# Editing a nanobody against a DUF192 domain-containing protein

The starting design was a 118-residue nanobody modelled against a strand and a neighbouring helix and loop of a DUF192 domain-containing protein from Pseudomonadota.

Target sequence: MNHSDFKIGCEFTTLVGRWRCTDIGTRTIVAIRIDLVETRTIVDGHPVRRYLTQDEAELEGWFNGPPYVLAKVVFDEDGILECEPVRSGD

Starting design: EVQLQASGGGLVQPGGSLRLSCAASGISLSIVNMSWYRQAPGKQREVVATISSDGITYYQDSVEGRFTISRDMAKNTVYLQMNSLKPEDTAVYFCNADEPGYIPIAYWGQGTQVTVSS

The two are predicted to dock like this:
């Protein structure tokens, strides 16, 4: 992909997984990972790891923002070249 | 210890209104996103409304225009004003706090029952 291909809210893939663009800089983009979401939930005073699929995380509002609670990743010019558009039918 | 205390549920007729409250202790609303979730019998728990640490609000499409999430920073309390209630809004409603981080942390309150029936 090229930098001009990105819009806030667009989805794309890399070898790591699937992403949603959250911000667009001059020569960079910012995204969150959406295909696998890791969280911790406090159960009886103890943290328990949860892994959510994209559909589960969407239903639970984990992609709501800005501000986002999920970790943000910056893609520079080299990182953008490794991005692939999502196929039709998302 | 973080605690979320939800209250304000009840029985109401279609077209009626209810206001839910969630009092938070052990954590400030300034550092978390607060959400209301609901779960109907036999269904997955789903997010209904979110208010971010910066006060930005998000709504599920089916409740937008009918429900309003708000907060009182001085009382460390989040509210859900539910207007024009429908039978499909019947569910247990839960308060949630999500703390940002490399791996985010979720805190849950006990639910409060909302029943919309004639």
């Amino acid at each position: 992909m090229n930098h001009s291909d990105f819009k806030i809210g667009c989805e794309f893939t890399t070898l790591v997984g699937r992403w949603r663009c959250t911000d667009i800089g001059t020569r960079t983009i910012v995204a969150i990972r959406i295909d696998l979401v890791e969280t911790r939930t406090i159960v009886d005073g103890h943290p328990v790891r949860r892994y959510l699929t994209q559909d589960e995380a969407e239903l639970e509002g984990w992609f709501n923002g800005p501000p986002y609670v999920l970790a943000k990743v910056v893609f520079d010019e080299d990182g953008i070249l490794e991005c692939e558009p999502v196929r039709s039918g998302d | 210890e973080v605690q979320l205390q939800a209250s304000g549920g009840g029985l109401v007729q279609p077209g009626g209104s209810l206001r839910l409250s969630c009092a938070a202790s052990g954590i400030s609303l300034s550092i978390v996103n607060m959400s209301w979730y609901r779960q109907a019998p036999g269904k997955q728990r789903e997010v209904v409304a979110t208010i971010s640490s910066d006060g930005i609000t998000y709504y599920q499409d089916s409740v937008e225009g009918r429900f309003t999430i708000s907060r009182d920073m001085a009382k460390n309390t989040v509210y859900l004003q539910m207007n024009s209630l429908k039978p499909e809004d019947t569910a247990v409603y839960f308060c949630n706090a999500d703390e940002p981080g490399y791996i985010p942390i979720a805190y849950w309150g006990q639910g409060t029952q909302v029943t919309v029936s004639s």

Numbering is sequential along each chain and follows no antibody scheme. In the binder's CDR3, P104 and A106 made backbone hydrogen bonds to the target strand carrying R40 and I42, and both lay against target W62. CDR2 covered the target loop from N64 to P67, binder N33 and P100 met target V69, and the framework rested on target L59, E60 and G61.

All structures and binding effects here were computed and would need confirming by experiment. Each design was made from, and compared with, the best one so far, called the reference.

## Y to W at position 102

The first edit evaluated was Y to W at position 102, and the result was a looser predicted binder than the reference. This CDR3 tyrosine had only grazed target A71, yet with tryptophan the binder could not be placed reliably. So marginal a contact did not explain the loss. Y102 stayed.

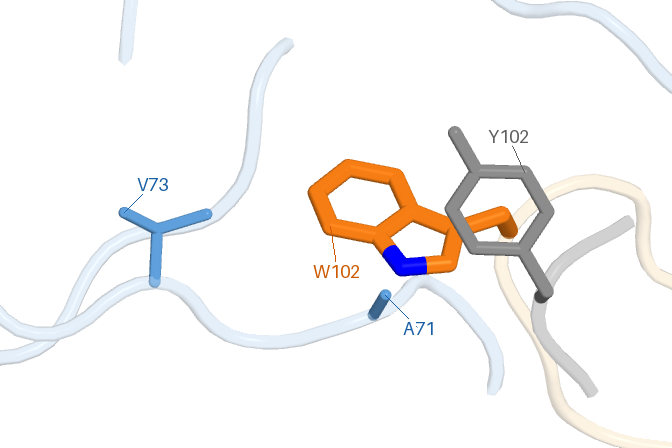
Y to W at position 102, with the old side chain gray, the new one orange, and target A71 and V73 blue. The close-ups each come from a single predicted structure, whose polar contacts are dashed; the discussion ignores those that don't recur across predictions.

## S to L at position 52 and Y to W at position 58

Under S to L at position 52 and Y to W at position 58, predicted affinity fell steeply. In CDR2, S52 had touched target P67, while Y58 lay against target N64 and G65 and hydrogen-bonded to the backbone of G65 and P66. No dependable binding mode remained. The larger side chains may have crowded this loop, and both edits were dropped.

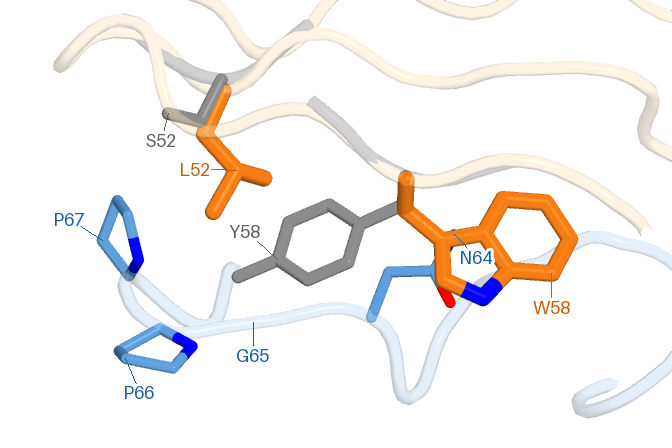
S to L at position 52 and Y to W at position 58, laid onto the earlier pose beside target N64 to P67.

## Y to W at position 102 and Y to V at position 107

The design with Y to W at position 102 and Y to V at position 107 was expected to bind far more weakly than the reference. In CDR3, Y102 had brushed target A71 and Y107 had covered target I42; the new placement was uncertain. Valine may have been too short to cover I42, though it was never tried alone. Neither edit was kept.

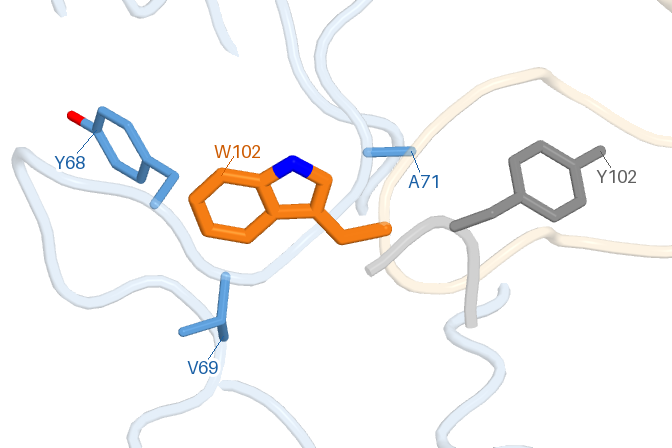
Y to W at position 102, with target Y68, V69 and A71.

## I to Y at position 103 and P to I at position 104

Together, I to Y at position 103 and P to I at position 104 greatly lowered predicted affinity. Binder I103 had lain along target E38, T39 and R40, while P104 paired with the R40 backbone and nestled against target W62 and L70. The edited CDR3 found no convincing fit. Either edit could have disturbed the strand pairing, and both were discarded.

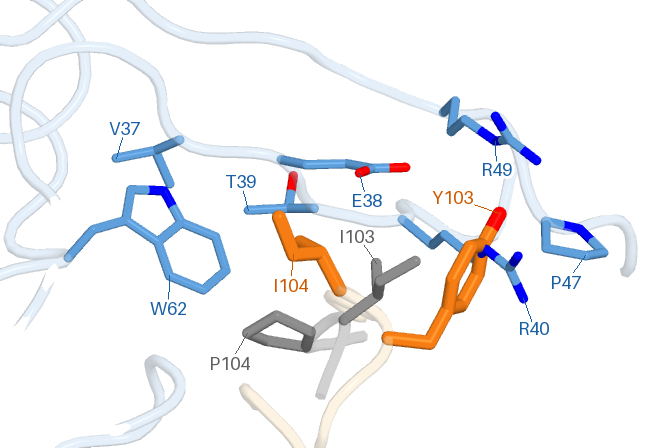
I to Y at position 103 and P to I at position 104, laid onto the earlier pose near target E38, T39, R40 and W62.

## D to N at position 98

The prediction for D to N at position 98 was a gain in binding. Aspartate at this CDR3 site had touched target W62; asparagine kept that contact and added target V69. The two are nearly the same size, so removing a charge beside hydrophobic groups was the likely benefit. This design became the reference.

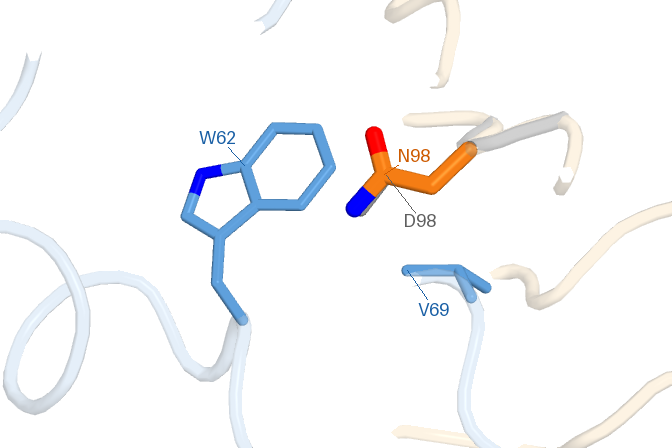
D to N at position 98, with target W62 and V69.

## P to Y at position 104

The complex bearing P to Y at position 104 was predicted to be far looser than the reference. Proline's backbone bond to target R40 and its packing with W62 and L70 gave way to an unresolved arrangement. Its compact ring, which restricts the backbone, probably held CDR3 in a shape that tyrosine could not. P104 was retained.

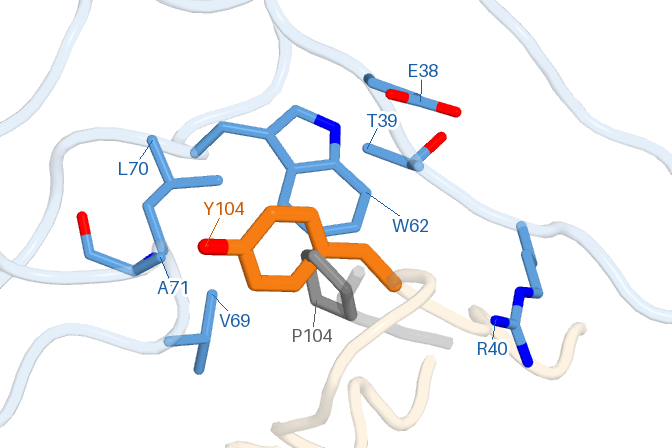
P to Y at position 104, laid onto the earlier pose near target R40, W62 and L70.

## G to A at position 101

Next came G to A at position 101, giving a binder predicted to be about as tight as the reference. Glycine in CDR3 had skimmed target V69 and A71, and alanine added only a faint touch on target R40. The methyl group apparently buried too little to matter, and the edit was not kept.

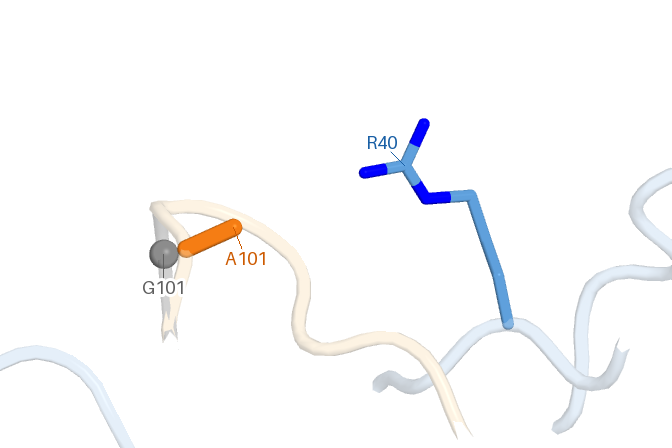
G to A at position 101, with target R40.

## A to I at position 106

Under A to I at position 106, computed affinity went down. Alanine had paired with the backbone of target R40 and I42 and touched W62. The binder now sat differently, with isoleucine pairing with target E38 and R40 and contacting V37, W62, V69 and L70. A branched, nonpolar side chain seemingly did not suit the original site, and the new contacts did not compensate. The reference stood.

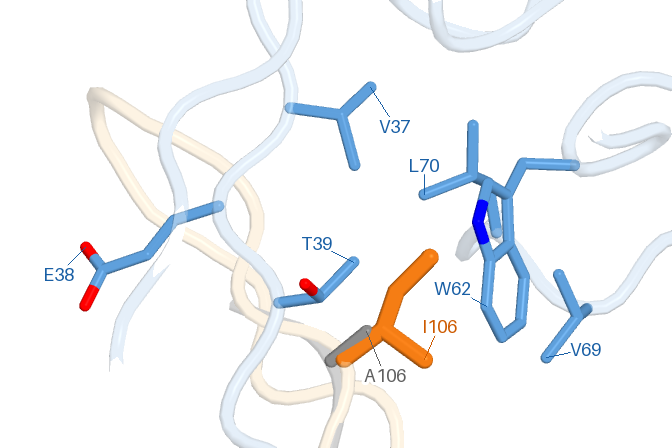
A to I at position 106, with the old binder laid onto the new pose near target V37, E38, W62, V69 and L70.

## I to S at position 103 and P to Y at position 104

The design with I to S at position 103 and P to Y at position 104 was expected to show much weaker binding. The original pair had spanned target E38 to R40, W62 and L70, whereas the new pair had no trustworthy placement. Y104 had already been damaging alone, so serine's share was unknown. Both edits were rejected.

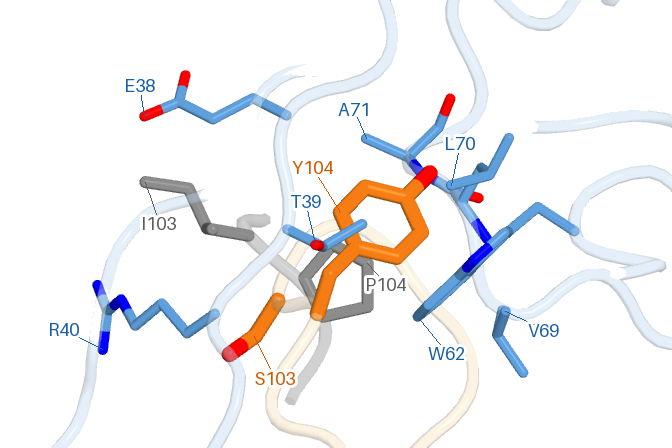
I to S at position 103 and P to Y at position 104, laid onto the earlier pose near target E38 to R40, W62 and L70.

## I to Y at position 105

The edit I to Y at position 105 sharply lowered predicted affinity. Tyrosine contacted target R40 and I42, as isoleucine had, but neighbouring binder A106 lost its backbone hydrogen bond to I42. The bulky ring may have prised that end of the pairing apart, a cost visible only at the next residue. I105 stayed.

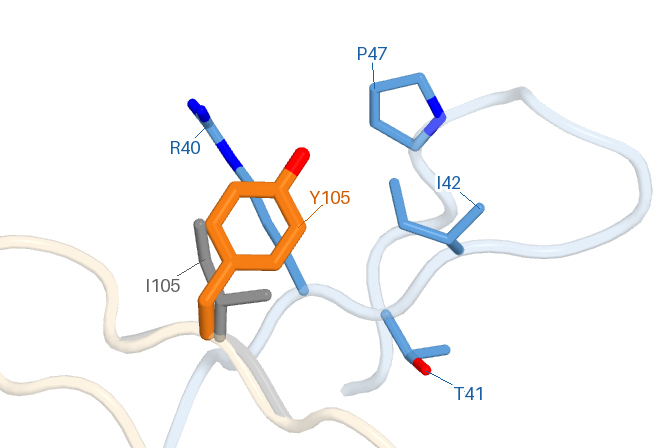
I to Y at position 105, with target R40, T41, I42 and P47.

## I to D at position 31

The prediction for I to D at position 31 was essentially no change in binding. Neither residue at this CDR1 site made steady contact with the target, which probably explained why even a new charge mattered little. The edit was not carried forward.

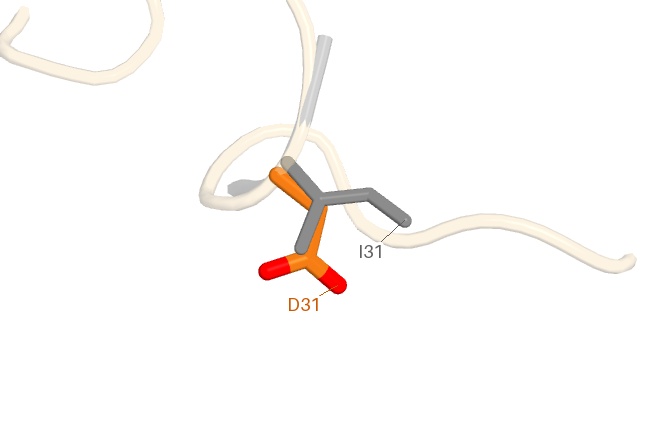
I to D at position 31, with no target residue near enough to draw.

## I to L at position 56

The modelled complex bearing I to L at position 56 was about as tight as the reference. Both side chains only brushed target P66 and P67 from CDR2, so exchanging these similar hydrophobic groups presumably altered little. I56 remained.

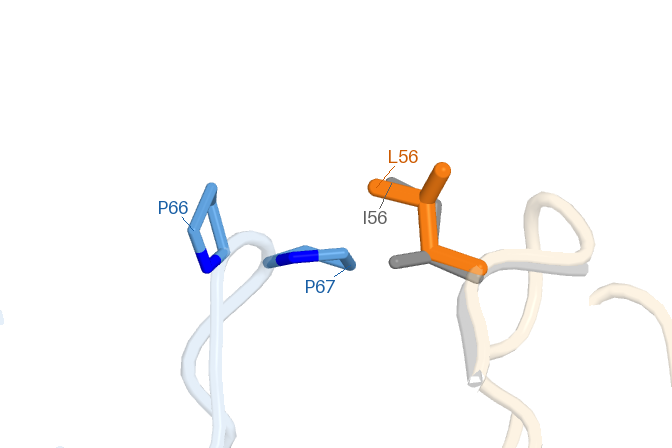
I to L at position 56, with target P66 and P67.

## Y to W at position 58

Evaluated alone, Y to W at position 58 gave a far looser predicted binder than the reference. Tyrosine had rested on target N64 and G65 and hydrogen-bonded to the G65 and P66 backbone; with tryptophan, no reliable complex emerged. The larger ring lacks a hydroxyl and probably could not reproduce that fit. This edit was thus damaging even without binder L52, and was dropped.

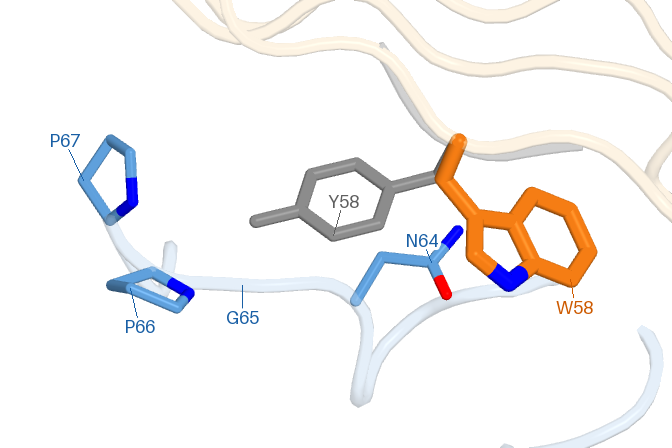
Y to W at position 58, laid onto the earlier pose beside target N64 to P67.

## A to E at position 106

Under A to E at position 106, predicted affinity went up. Glutamate preserved alanine's backbone bonds to target R40 and I42 and its contact with W62. It added packing against target T39, a hydrogen bond to T41 and a salt bridge to R50. Unlike isoleucine, this flexible side chain reached polar partners without shifting the pairing, which apparently outweighed the nearby negative charge of target E60. This design, also carrying N98, became the reference.

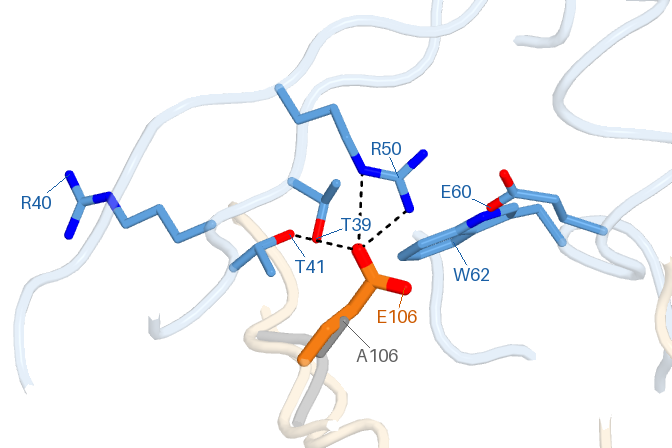
A to E at position 106, with target T39, R40, T41, R50, E60 and W62.

## D to H at position 54 and Y to I at position 58

The design with D to H at position 54 and Y to I at position 58 was expected to bind much more weakly. In CDR2, D54 had leaned on target P67 and Y58 had held target N64 to P66; afterwards the binder's position was unclear. Isoleucine cannot make tyrosine's side-chain hydrogen bonds, a plausible cause, though histidine may have contributed. Neither was kept.

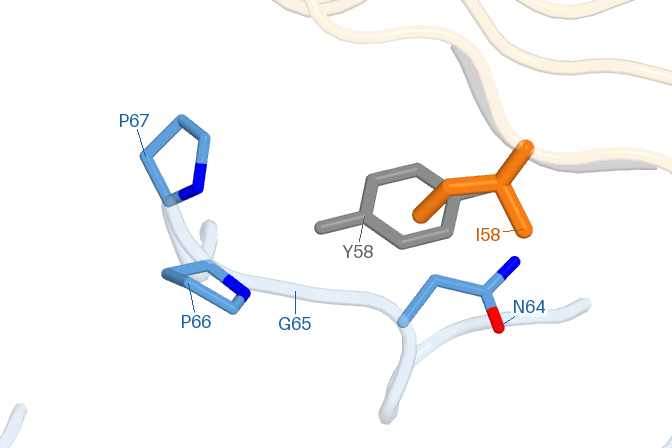
Y to I at position 58, laid onto the earlier pose beside target N64 to P67.

## N to W at position 98

The edit N to W at position 98 greatly reduced computed affinity. Tryptophan retained asparagine's contacts with target W62 and V69 and also reached G61, so the contacts alone did not explain the loss. The space may have been too small to hold the ring comfortably. N98 stayed in the reference.

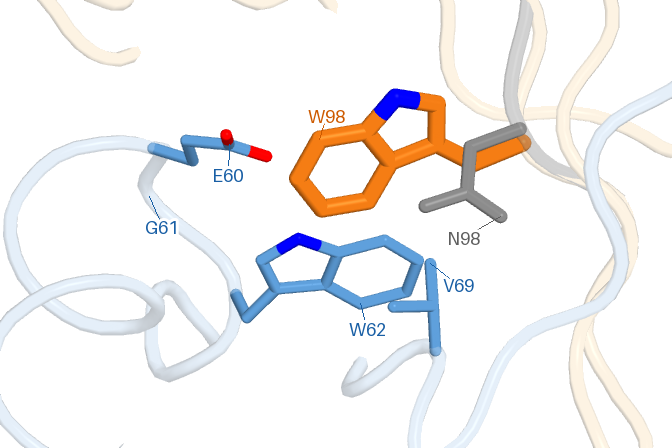
N to W at position 98, with target E60, G61, W62 and V69.

## D to Y at position 54 and P to E at position 104

The prediction for D to Y at position 54 with P to E at position 104 was a large loss of binding. Binder D54 had touched target P67, while P104 hydrogen-bonded through its backbone to target T39 and R40 and lay against W62 and L70. No credible docking survived. Trading proline for a charge beside hydrophobic residues was a possible cause, but neither edit was isolated. Both were discarded.

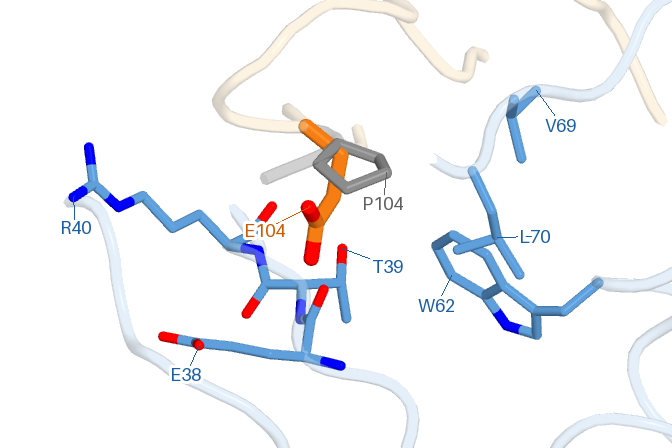
P to E at position 104, laid onto the earlier pose near target T39, R40, W62 and L70.

## I to M at position 103

The complex bearing I to M at position 103 was predicted to be looser than the reference. Both residues lay along target E38, T39 and R40, so the contacts offered no explanation. Isoleucine's branching may favor an extended backbone more than flexible methionine does. I103 was retained.

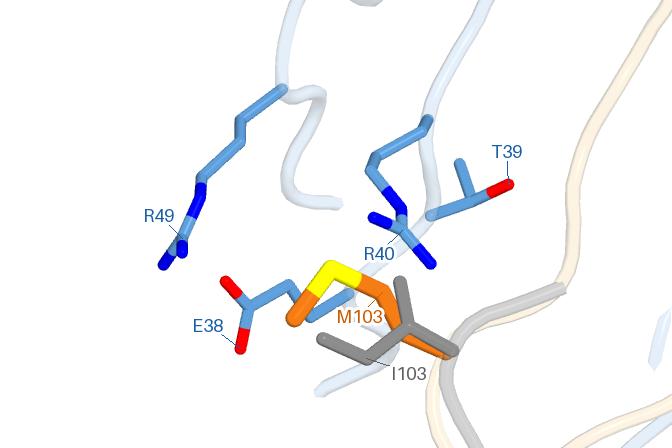
I to M at position 103, with target E38, T39, R40 and R49.

## N to R at position 33 and N to V at position 98

Evaluated together, N to R at position 33 and N to V at position 98 gave a tighter predicted binder than the reference. In CDR1, arginine kept the contact with target V69 and added a hydrogen bond to the target G61 backbone. Valine met target W62 and V69 as asparagine had, now with a nonpolar surface. In the framework, Y37 exchanged its hydrogen bond to the target E60 backbone for one to the side chain, and binder Q44 and E46 lost contact with target L59. Either edit or both could have supplied the gain, and both were kept.

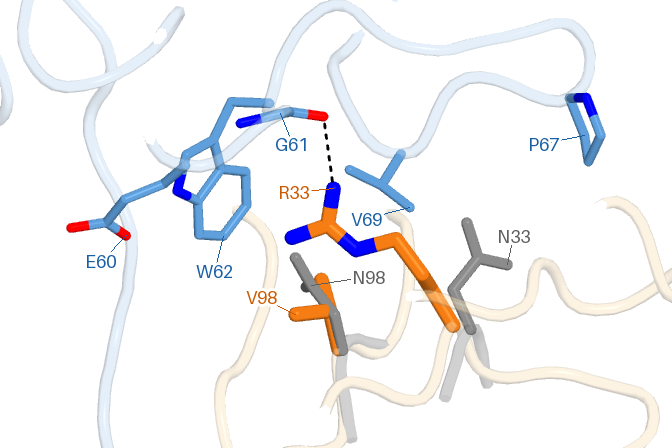
N to R at position 33 and N to V at position 98, with target E60, G61, W62, P67 and V69.

## The final design and what the target wants

The best design overall carried N to R at position 33, D to V at position 98 (by way of N) and A to E at position 106. It was predicted to bind far better than the start, and its interface was modelled with confidence.

Final design: EVQLQASGGGLVQPGGSLRLSCAASGISLSIVRMSWYRQAPGKQREVVATISSDGITYYQDSVEGRFTISRDMAKNTVYLQMNSLKPEDTAVYFCNAVEPGYIPIEYWGQGTQVTVSS

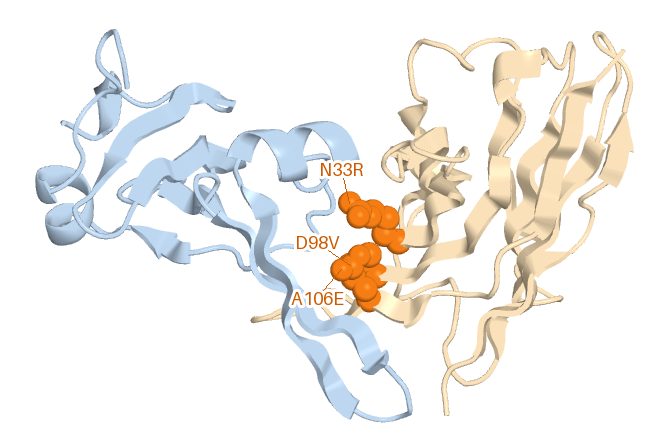
The whole final complex, with the target pale blue, the binder pale orange and the side chains that differ from the start as orange spheres.

The predictions favored a CDR3 paired backbone to backbone with target R40 and I42, with isoleucine at binder positions 103 and 105 and proline at 104 against target W62 and L70. At position 106 they favored glutamate, which maintained the pairing while reaching target T41 and R50. Beside target W62 and V69, they preferred a compact, uncharged residue at position 98: asparagine, or valine accompanied by arginine at 33. On the target loop from N64 to P67, they favored tyrosine at binder position 58, although only its packing with N64 persisted in the final model.

The predictions argued against large aromatic replacements at binder positions 58, 98, 102, 104 and 105, methionine at 103 and isoleucine at 106. Edits tried at the peripheral positions 31, 56 and 101 made little difference. Overall, they favored preserving the strand pairing and matching each side chain's size and polarity to its target neighbours.